Designing a minibinder for a SWIM-type domain-containing protein

The binder covers a mostly helical surface on a SWIM-type domain-containing protein from a Porticoccaceae bacterium. Aspartates and glutamates run across this face, interspersed with leucines, glutamines and aromatic residues.

Target sequence: MSEINKVKVFRVQGAGPTPVTVKISRIGKALRIKCDCPAGAYMDPCVHWKSLFTGEDQNYLDITDEEILEIQDWLDDSDLDEALQNLLYFEGHEKNMHENLARQKRALRGRVIDILISEPQL

The starting binder has 63 residues in three helices: LKSKFEAAKENPELFRLMVEYLKMRMRIRRDASEGKPPPSPEFYRKFYETKDKFYSLYYKLQQ

In silico complex, binder last:
């Protein structure tokens, strides 16, 4: 409907000693998110803000629960919603495929080991 | 005209409905990212029902 410019800036305490900064901007239905972590430097979606929309716990700083709820509502009607949902589905599929391949590799490695420790048949 | 979030802050039932359907939405995203099966049709029915209740009340209060 009408174009609205809103900005939220907050920090997330990750694994490192210094919290990362996340900036979320809403312009109408456009939702833009930037994190200054290493992944964010390459514009890759990172856990620091994806967790707001998946419900994963993070140590959020400089932001209230009310502001978090507002940001979660921003995604609902935004231009990012469908793209993020598709990415998350693909990431889940990729995880499942990786686990299947790892299981097959372990089985094949085990067969090689079994041969190597077996007594040769002459 | 009040936004969904502004109206929810002023009306406890709107707020409850918003929190509820956003939690269900986050559950859908979390399960997807973990490679879990899609939610049941019953879960989707409850999600859309809750969202529809929110919007029905929201538009009624805008009058």
């Amino acid at each position: 409907m009408s174009e609205i410019n809103k900005v939220k800036v907050f920090r997330v305490q990750g694994a490192g000693p210094t919290p990362v900064t996340v900036k979320i901007s809403r312009i109408g239905k456009a939702l833009r998110i930037k994190c200054d972590c290493p992944a964010g430097a390459y514009m890759d979606p990172c856990v620091h803000w994806k967790s707001l929309f998946t419900g994963e716990d993070q140590n959020y700083l400089d932001i209230t629960d009310e502001e978090i709820l507002e940001i979660q509502d921003w995604l609902d009607d935004s231009d990012l919603d469908e793209a993020l949902q598709n990415l998350l589905y693909f990431e889940g599929h990729e995880k499942n495929m990786h686990e299947n391949l790892a299981r097959q590799k372990r089985a094949l490695r085990g067969r090689v080991i079994d041969i190597l420790i077996s007594e040769p048949q002459l | 005209l009040k936004s969904k979030f502004e109206a929810a802050k002023e009306n406890p039932e709107l707020f409850r409905l918003m929190v509820e359907y956003l939690k269900m939405r986050m559950r859908i995203r979390r399960d997807a990212s973990e490679g879990k099966p899609p939610p049941s049709p019953e879960f989707y029915r409850k999600f859309y029902e809750t969202k529809d209740k929110f919007y029905s009340l929201y538009y009624k209060l805008q009058q």

Each variant makes swaps in the baseline, the best binder so far, and replaces it only by coming out ahead. All structures and effects on binding are computed rather than measured, with each verdict reflecting how a predicted interface is rated.

1. Problem: What follows from swapping R to Y at position 29, A to L at 32, E to Q at 34 and Y to R at 55? Solution: The variant is predicted to impair binding. On the binder's second helix, R29 lies against target F53, T54, L75 and L88, hydrogen-bonds to the F53 backbone and forms a salt bridge with D81. Tyrosine fills the same site and hydrogen-bonds to D81, but gives up the charge pair and the bond to F53. Those losses may outweigh the wider contact made by binder L32.

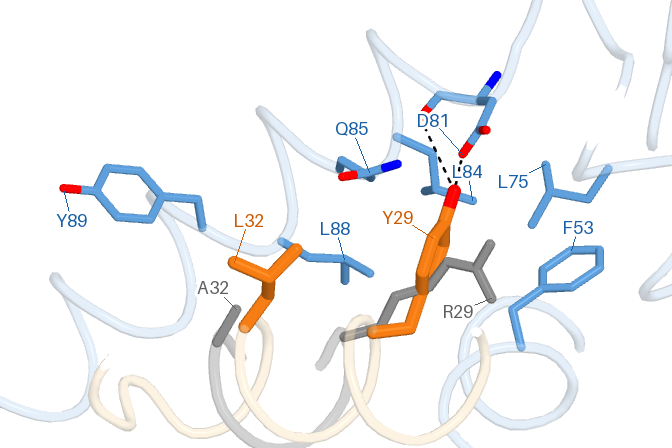
R to Y at position 29 and A to L at 32 near target F53, D81 and Y89, with old side chains gray, new ones orange and target residues blue. Only one of the repeated predictions is pictured each time, with dashes for its possible hydrogen bonds; the text counts only contacts that most of the models share.

2. Problem: How does the binder fare with F to R at position 5 and Y to H at 21? Solution: It scores below the baseline. F5, on the binder's first helix, rests against target E66, L69 and E70, whereas arginine reaches only E70. Its new salt bridge seems a poor trade for the ring's packing, although binder H21 also loses a faint contact.

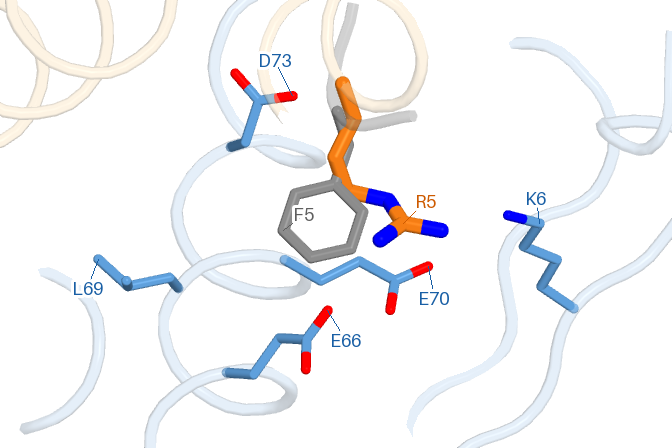
F to R at position 5, beside target E66, L69 and E70.

3. Problem: What about I to T at position 28 with R to Y at 29? Solution: The modelled interface deteriorates. Binder T28 adds a backbone hydrogen bond to target Q85, but the tyrosine again removes the salt bridge to target D81. The repetition suggests that this aspartate prefers a positive partner.

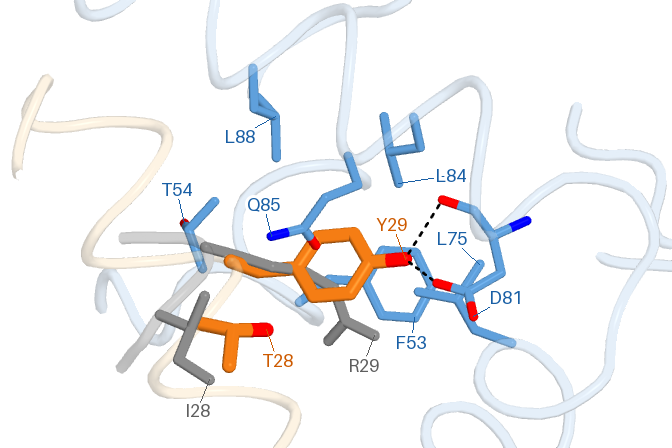
I to T at position 28 and R to Y at 29, with target F53, D81 and Q85.

4. Problem: What comes of K to R at position 9 and F to N at 15? Solution: The pair is computed to be strongly unfavorable. Binder R9 keeps the salt bridge to target E66 but loses the packing there. On the binder's second helix, the small, polar N15 gives up the ring's contact with target L69. Reduced coverage of this patch is a plausible cause.

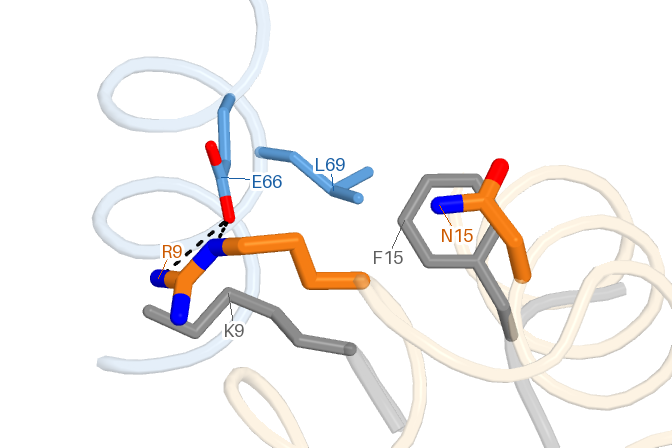
K to R at position 9 and F to N at 15, beside target E66 and L69.

5. Problem: What happens with M to R at position 18, V to F at 19, R to I at 29 and R to Y at 30? Solution: The variant comes out far behind in the prediction. The original residues lie by target L69, F53, T54, E56 and D81, and isoleucine cannot supply arginine's charge. The variant cannot be placed reliably on the target, so its new contacts are unknown.

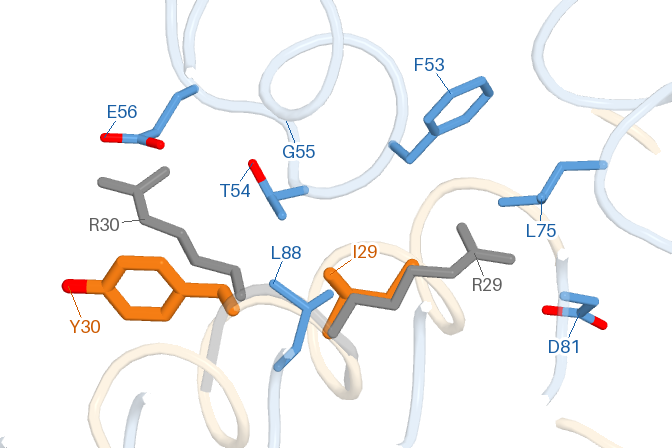
R to I at position 29 and R to Y at 30, overlaid on the baseline's pose near target F53, E56 and D81.

6. Problem: What results from L to I at position 22, R to Y at both 29 and 30, and A to N at 32? Solution: These swaps are predicted to impair binding greatly. Binder I22 and Y30 keep their predecessors' partners, and N32 meets target L88 and Y89. The salt bridge to target D81 disappears again, and removing two positive charges probably suits this acidic surface poorly.

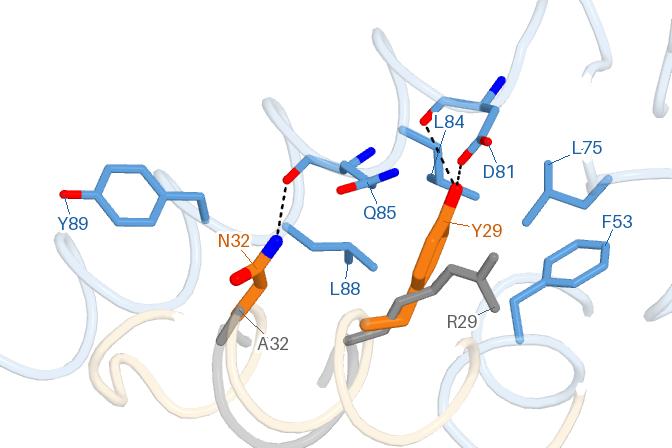
R to Y at position 29 and A to N at 32, near target D81, L88 and Y89.

7. Problem: How does the binder fare with F to Y at positions 5 and 15, R to K at 25 and F to L at 54? Solution: The modelled interface improves, and all four swaps enter the baseline. Both tyrosines keep a ring against target L69 while adding hydrogen bonds to target E66, and binder Y5 also engages target D73. Binder K25 pairs with target D76 and D81, where arginine engaged D81 and Q85. Binder position 54 makes no lasting contact either way. Adding polar bonds while retaining the rings probably helps, though no single swap can take the credit.

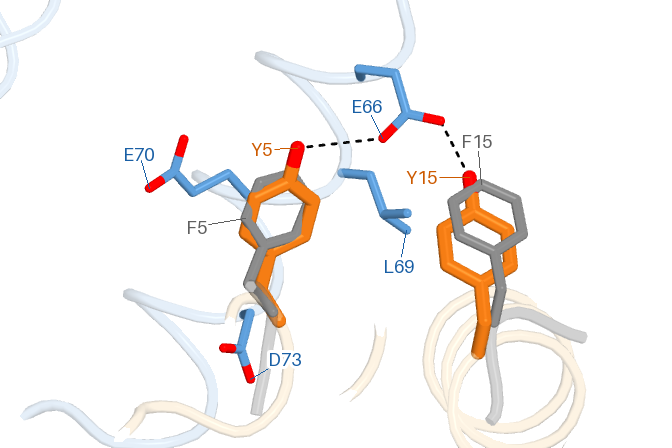
F to Y at positions 5 and 15, with target E66, L69, E70 and D73.

8. Problem: What about Y to K at position 5 with I to M at 28? Solution: The variant scores far below the baseline. Lysine pairs with target E70 but loses the tyrosine's hydrogen bonds and its contact with target L69. Neighboring binder K4 also loses salt bridges to target D76 and D77. Position 28 hardly meets the target, so the missing ring is the likelier cause.

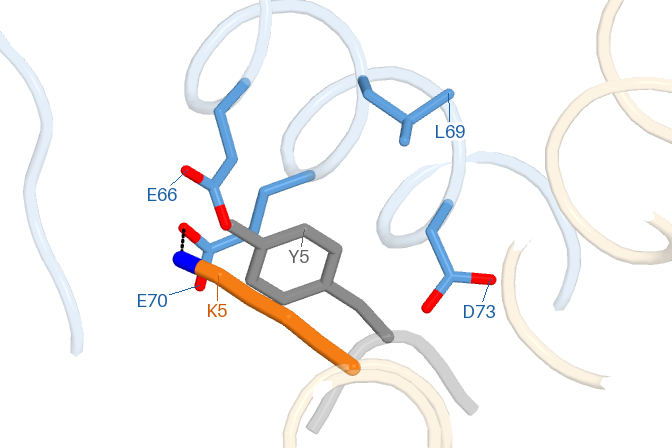
Y to K at position 5, among target E66, L69, E70 and D73.

9. Problem: What follows from M to Y at position 18 and M to R at 26? Solution: The modelled interface deteriorates sharply. Binder Y18 gains a hydrogen bond to target D73, while binder Y5 loses its own bond there and its contact with target L69. The arginine leaves target T54 and G55 for Q72. Either bulky newcomer could be disturbing the fit.

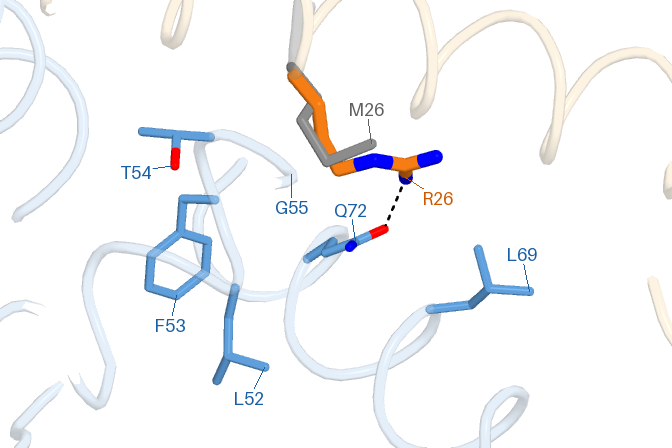
M to R at position 26, near target F53, T54, G55 and Q72.

10. Problem: What happens with Y to R at position 5 and E to L at 34? Solution: The pair is computed to be highly unfavorable. Arginine forms a salt bridge with target E70, but abandons E66, L69 and D73 and approaches the target's positive K6. Binder position 34 only grazes the target before and after, which again points to the lost ring.

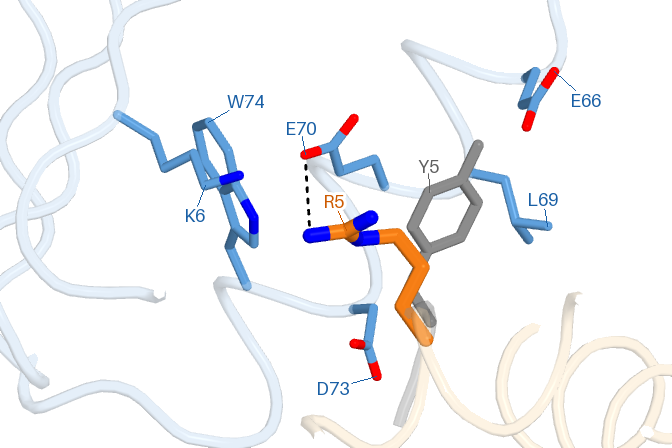
Y to R at position 5, with target K6, E66, L69 and E70.

11. Problem: What comes of S to T at position 3 and M to L at 18? Solution: The variant is predicted to improve binding and becomes the baseline. Binder T3, in a loop, brushes target R26 and D73 just as serine does. Leucine trades methionine's packing against target L69 for a glancing touch on D73. These contacts do not explain the gain.

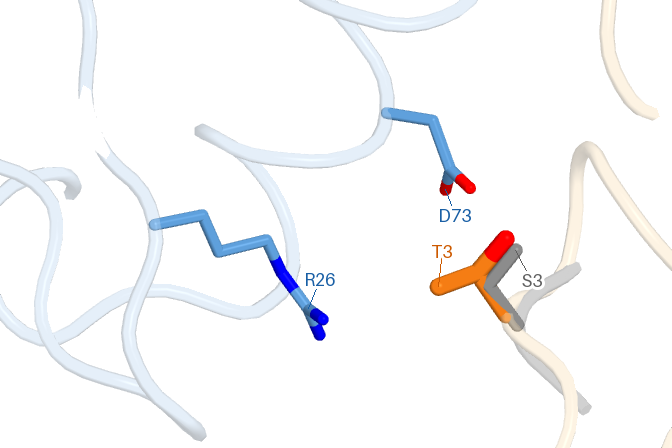
S to T at position 3, beside target R26 and D73.

12. Problem: What results from L to N at position 22 and A to W at 32? Solution: The variant comes out behind in the prediction. Binder L22 lies across target Q72, D73 and D76, whereas asparagine meets L69 and Q72. Binder Y5 and Y15 also lose their hydrogen bonds to target E66. The tryptophan's packing against target Q85 and Y89 apparently fails to compensate.

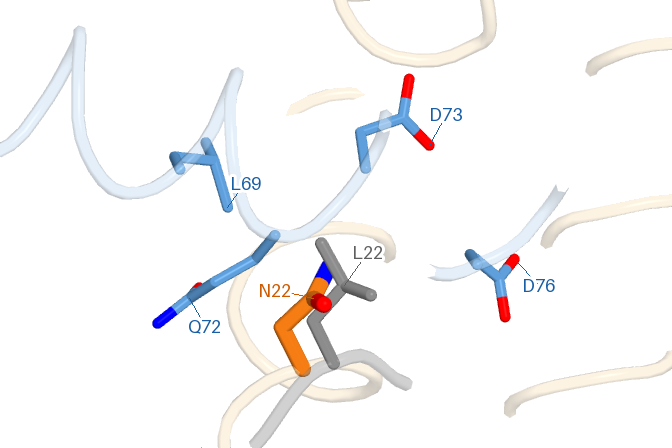
L to N at position 22, with target L69, Q72, D73 and D76.

13. Problem: What about L to G at position 22 with R to L at 30? Solution: This pair is computed to be unfavorable. Glycine has no side chain to cover target Q72, D73 and D76, and it tends to destabilize helices. Binder L30 still meets target T54 and E56 but loses the hydrogen bond to the G55 backbone. Either swap may contribute, and both tyrosine bonds to target E66 vanish again.

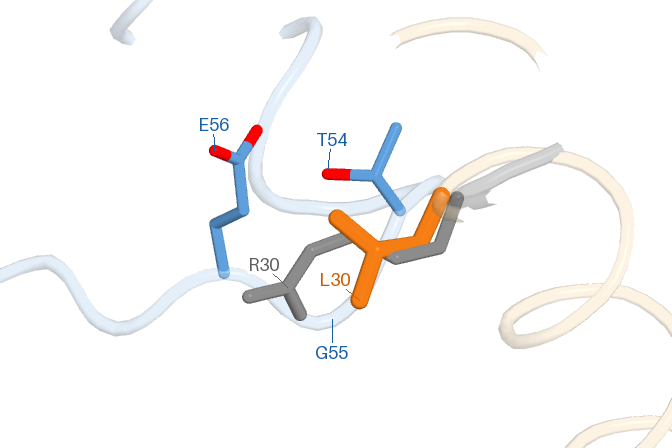
R to L at position 30, beside target T54, G55 and E56.

14. Problem: How does the binder fare with E to K at position 6, M to V at 26, A to M at 32 and S to H at 33? Solution: It scores about level with the baseline, which stays. The new lysine pairs with target E70 and sits near the like-charged target K6, reversing glutamate's attraction and repulsion. Valine retains target F53 and T54, methionine meets Q85 and Y89, and histidine bonds to E91 and K95. The added contacts bring no net predicted benefit.

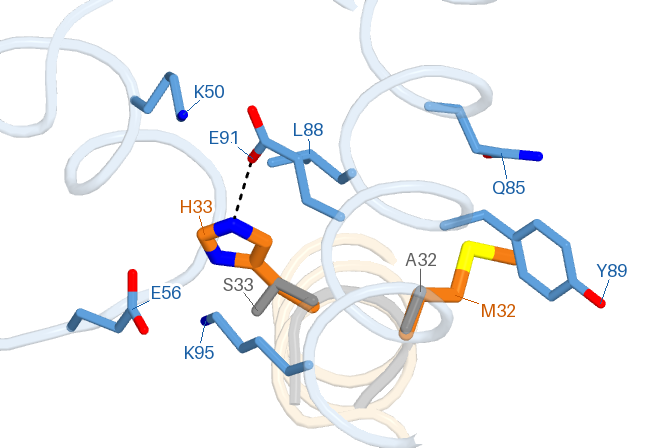
S to H at position 33 and A to M at 32, near target Y89, E91 and K95.

15. Problem: What follows from K to I at position 25 and Y to V at 55? Solution: The modelled interface deteriorates. Isoleucine loses the salt bridges to target D76 and D81, while valine, on the binder's third helix, loses a hydrogen bond to target D76. Nonpolar side chains presumably leave these acids short of partners.

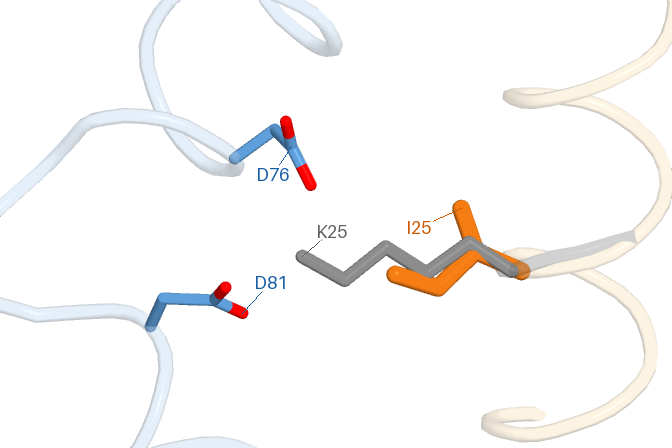
K to I at position 25, beside target D76 and D81.

16. Problem: What happens with M to S at position 26 and S to W at 33? Solution: Predicted binding is essentially unchanged, and neither swap is kept. Binder S26 hydrogen-bonds to the target's F53 backbone and still touches T54. Tryptophan extends beyond target L88 to V47, K50, T54 and E91. Both positions may be tolerant, or a gain at one may offset a loss at the other.

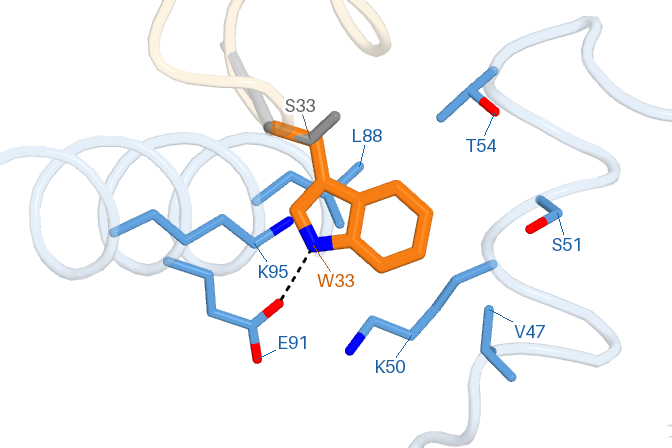
S to W at position 33, among target V47, K50, T54, L88 and E91.

17. Problem: What comes of Y to R at position 15 and S to K at 33? Solution: The pair is computed to be roughly neutral, so the baseline stands. Arginine replaces the tyrosine's packing and hydrogen bond with a salt bridge to target E66, and lysine adds one to target E56. These charge pairs may make up for the missing ring.

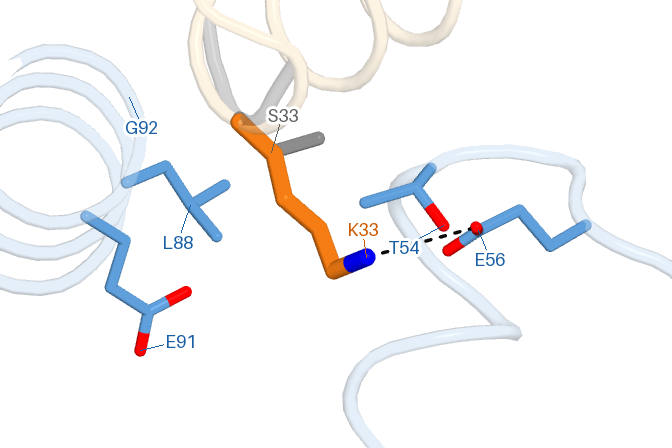
S to K at position 33, near target E56, L88 and E91.

18. Problem: What results from T to Y at position 3 and E to D at 34? Solution: The variant scores below the baseline. Tyrosine settles against target I4, K6 and R26, but binder K4 loses its backbone hydrogen bond to target D73. Binder position 34 remains peripheral. The large ring may shift the start of the binder's first helix.

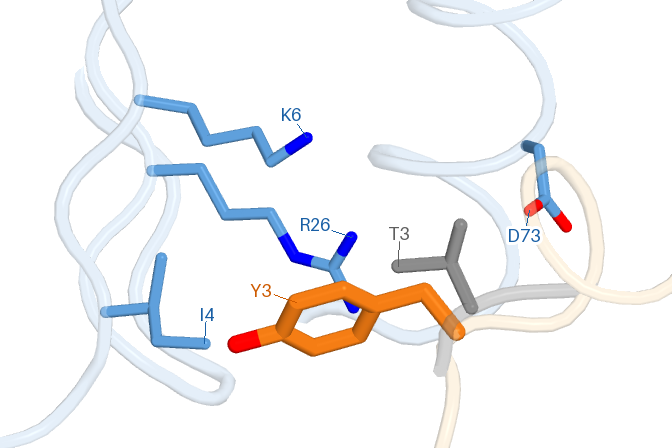
T to Y at position 3, with target I4, K6, R26 and D73.

The best design is variant 11, which comes out ahead of the start in the prediction and has a confidently modelled interface. It carries T3, Y5, Y15, L18, K25 and L54.

Final sequence: LKTKYEAAKENPELYRLLVEYLKMKMRIRRDASEGKPPPSPEFYRKFYETKDKLYSLYYKLQQ

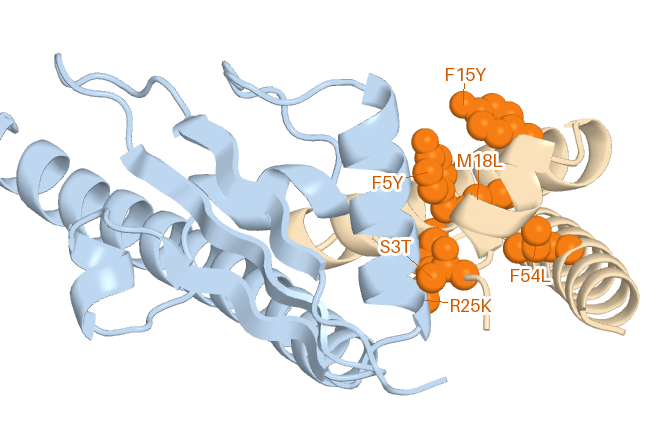
The final complex, with the target pale blue, the binder pale orange and side chains that differ from the start as orange spheres.

The predictions favor a binder that combines close packing with partners for the target's acids. Tyrosines at binder positions 5 and 15 cover target L69 and hydrogen-bond to E66, and leucine at 22 spans target Q72, D73 and D76. Positive side chains at binder positions 4, 25 and 29 pair with target D73, D76 and D81. Binder Y21 and Y55 add hydrogen bonds to target D76, while binder R29 and R30 bond to the target backbone at F53 and G55.

Because every variant combines swaps, the lessons for single positions are inferences. Binder position 33 appears permissive, 26 seems to accept smaller residues, and 15 may accept arginine. The predictions argue against lysine or arginine at 5, asparagine at 15, tyrosine at 18 together with arginine at 26, and a bulky ring at 3. They also favor keeping L22 and the charges at 25, 29 and 30, even when a variant offers new contacts in exchange.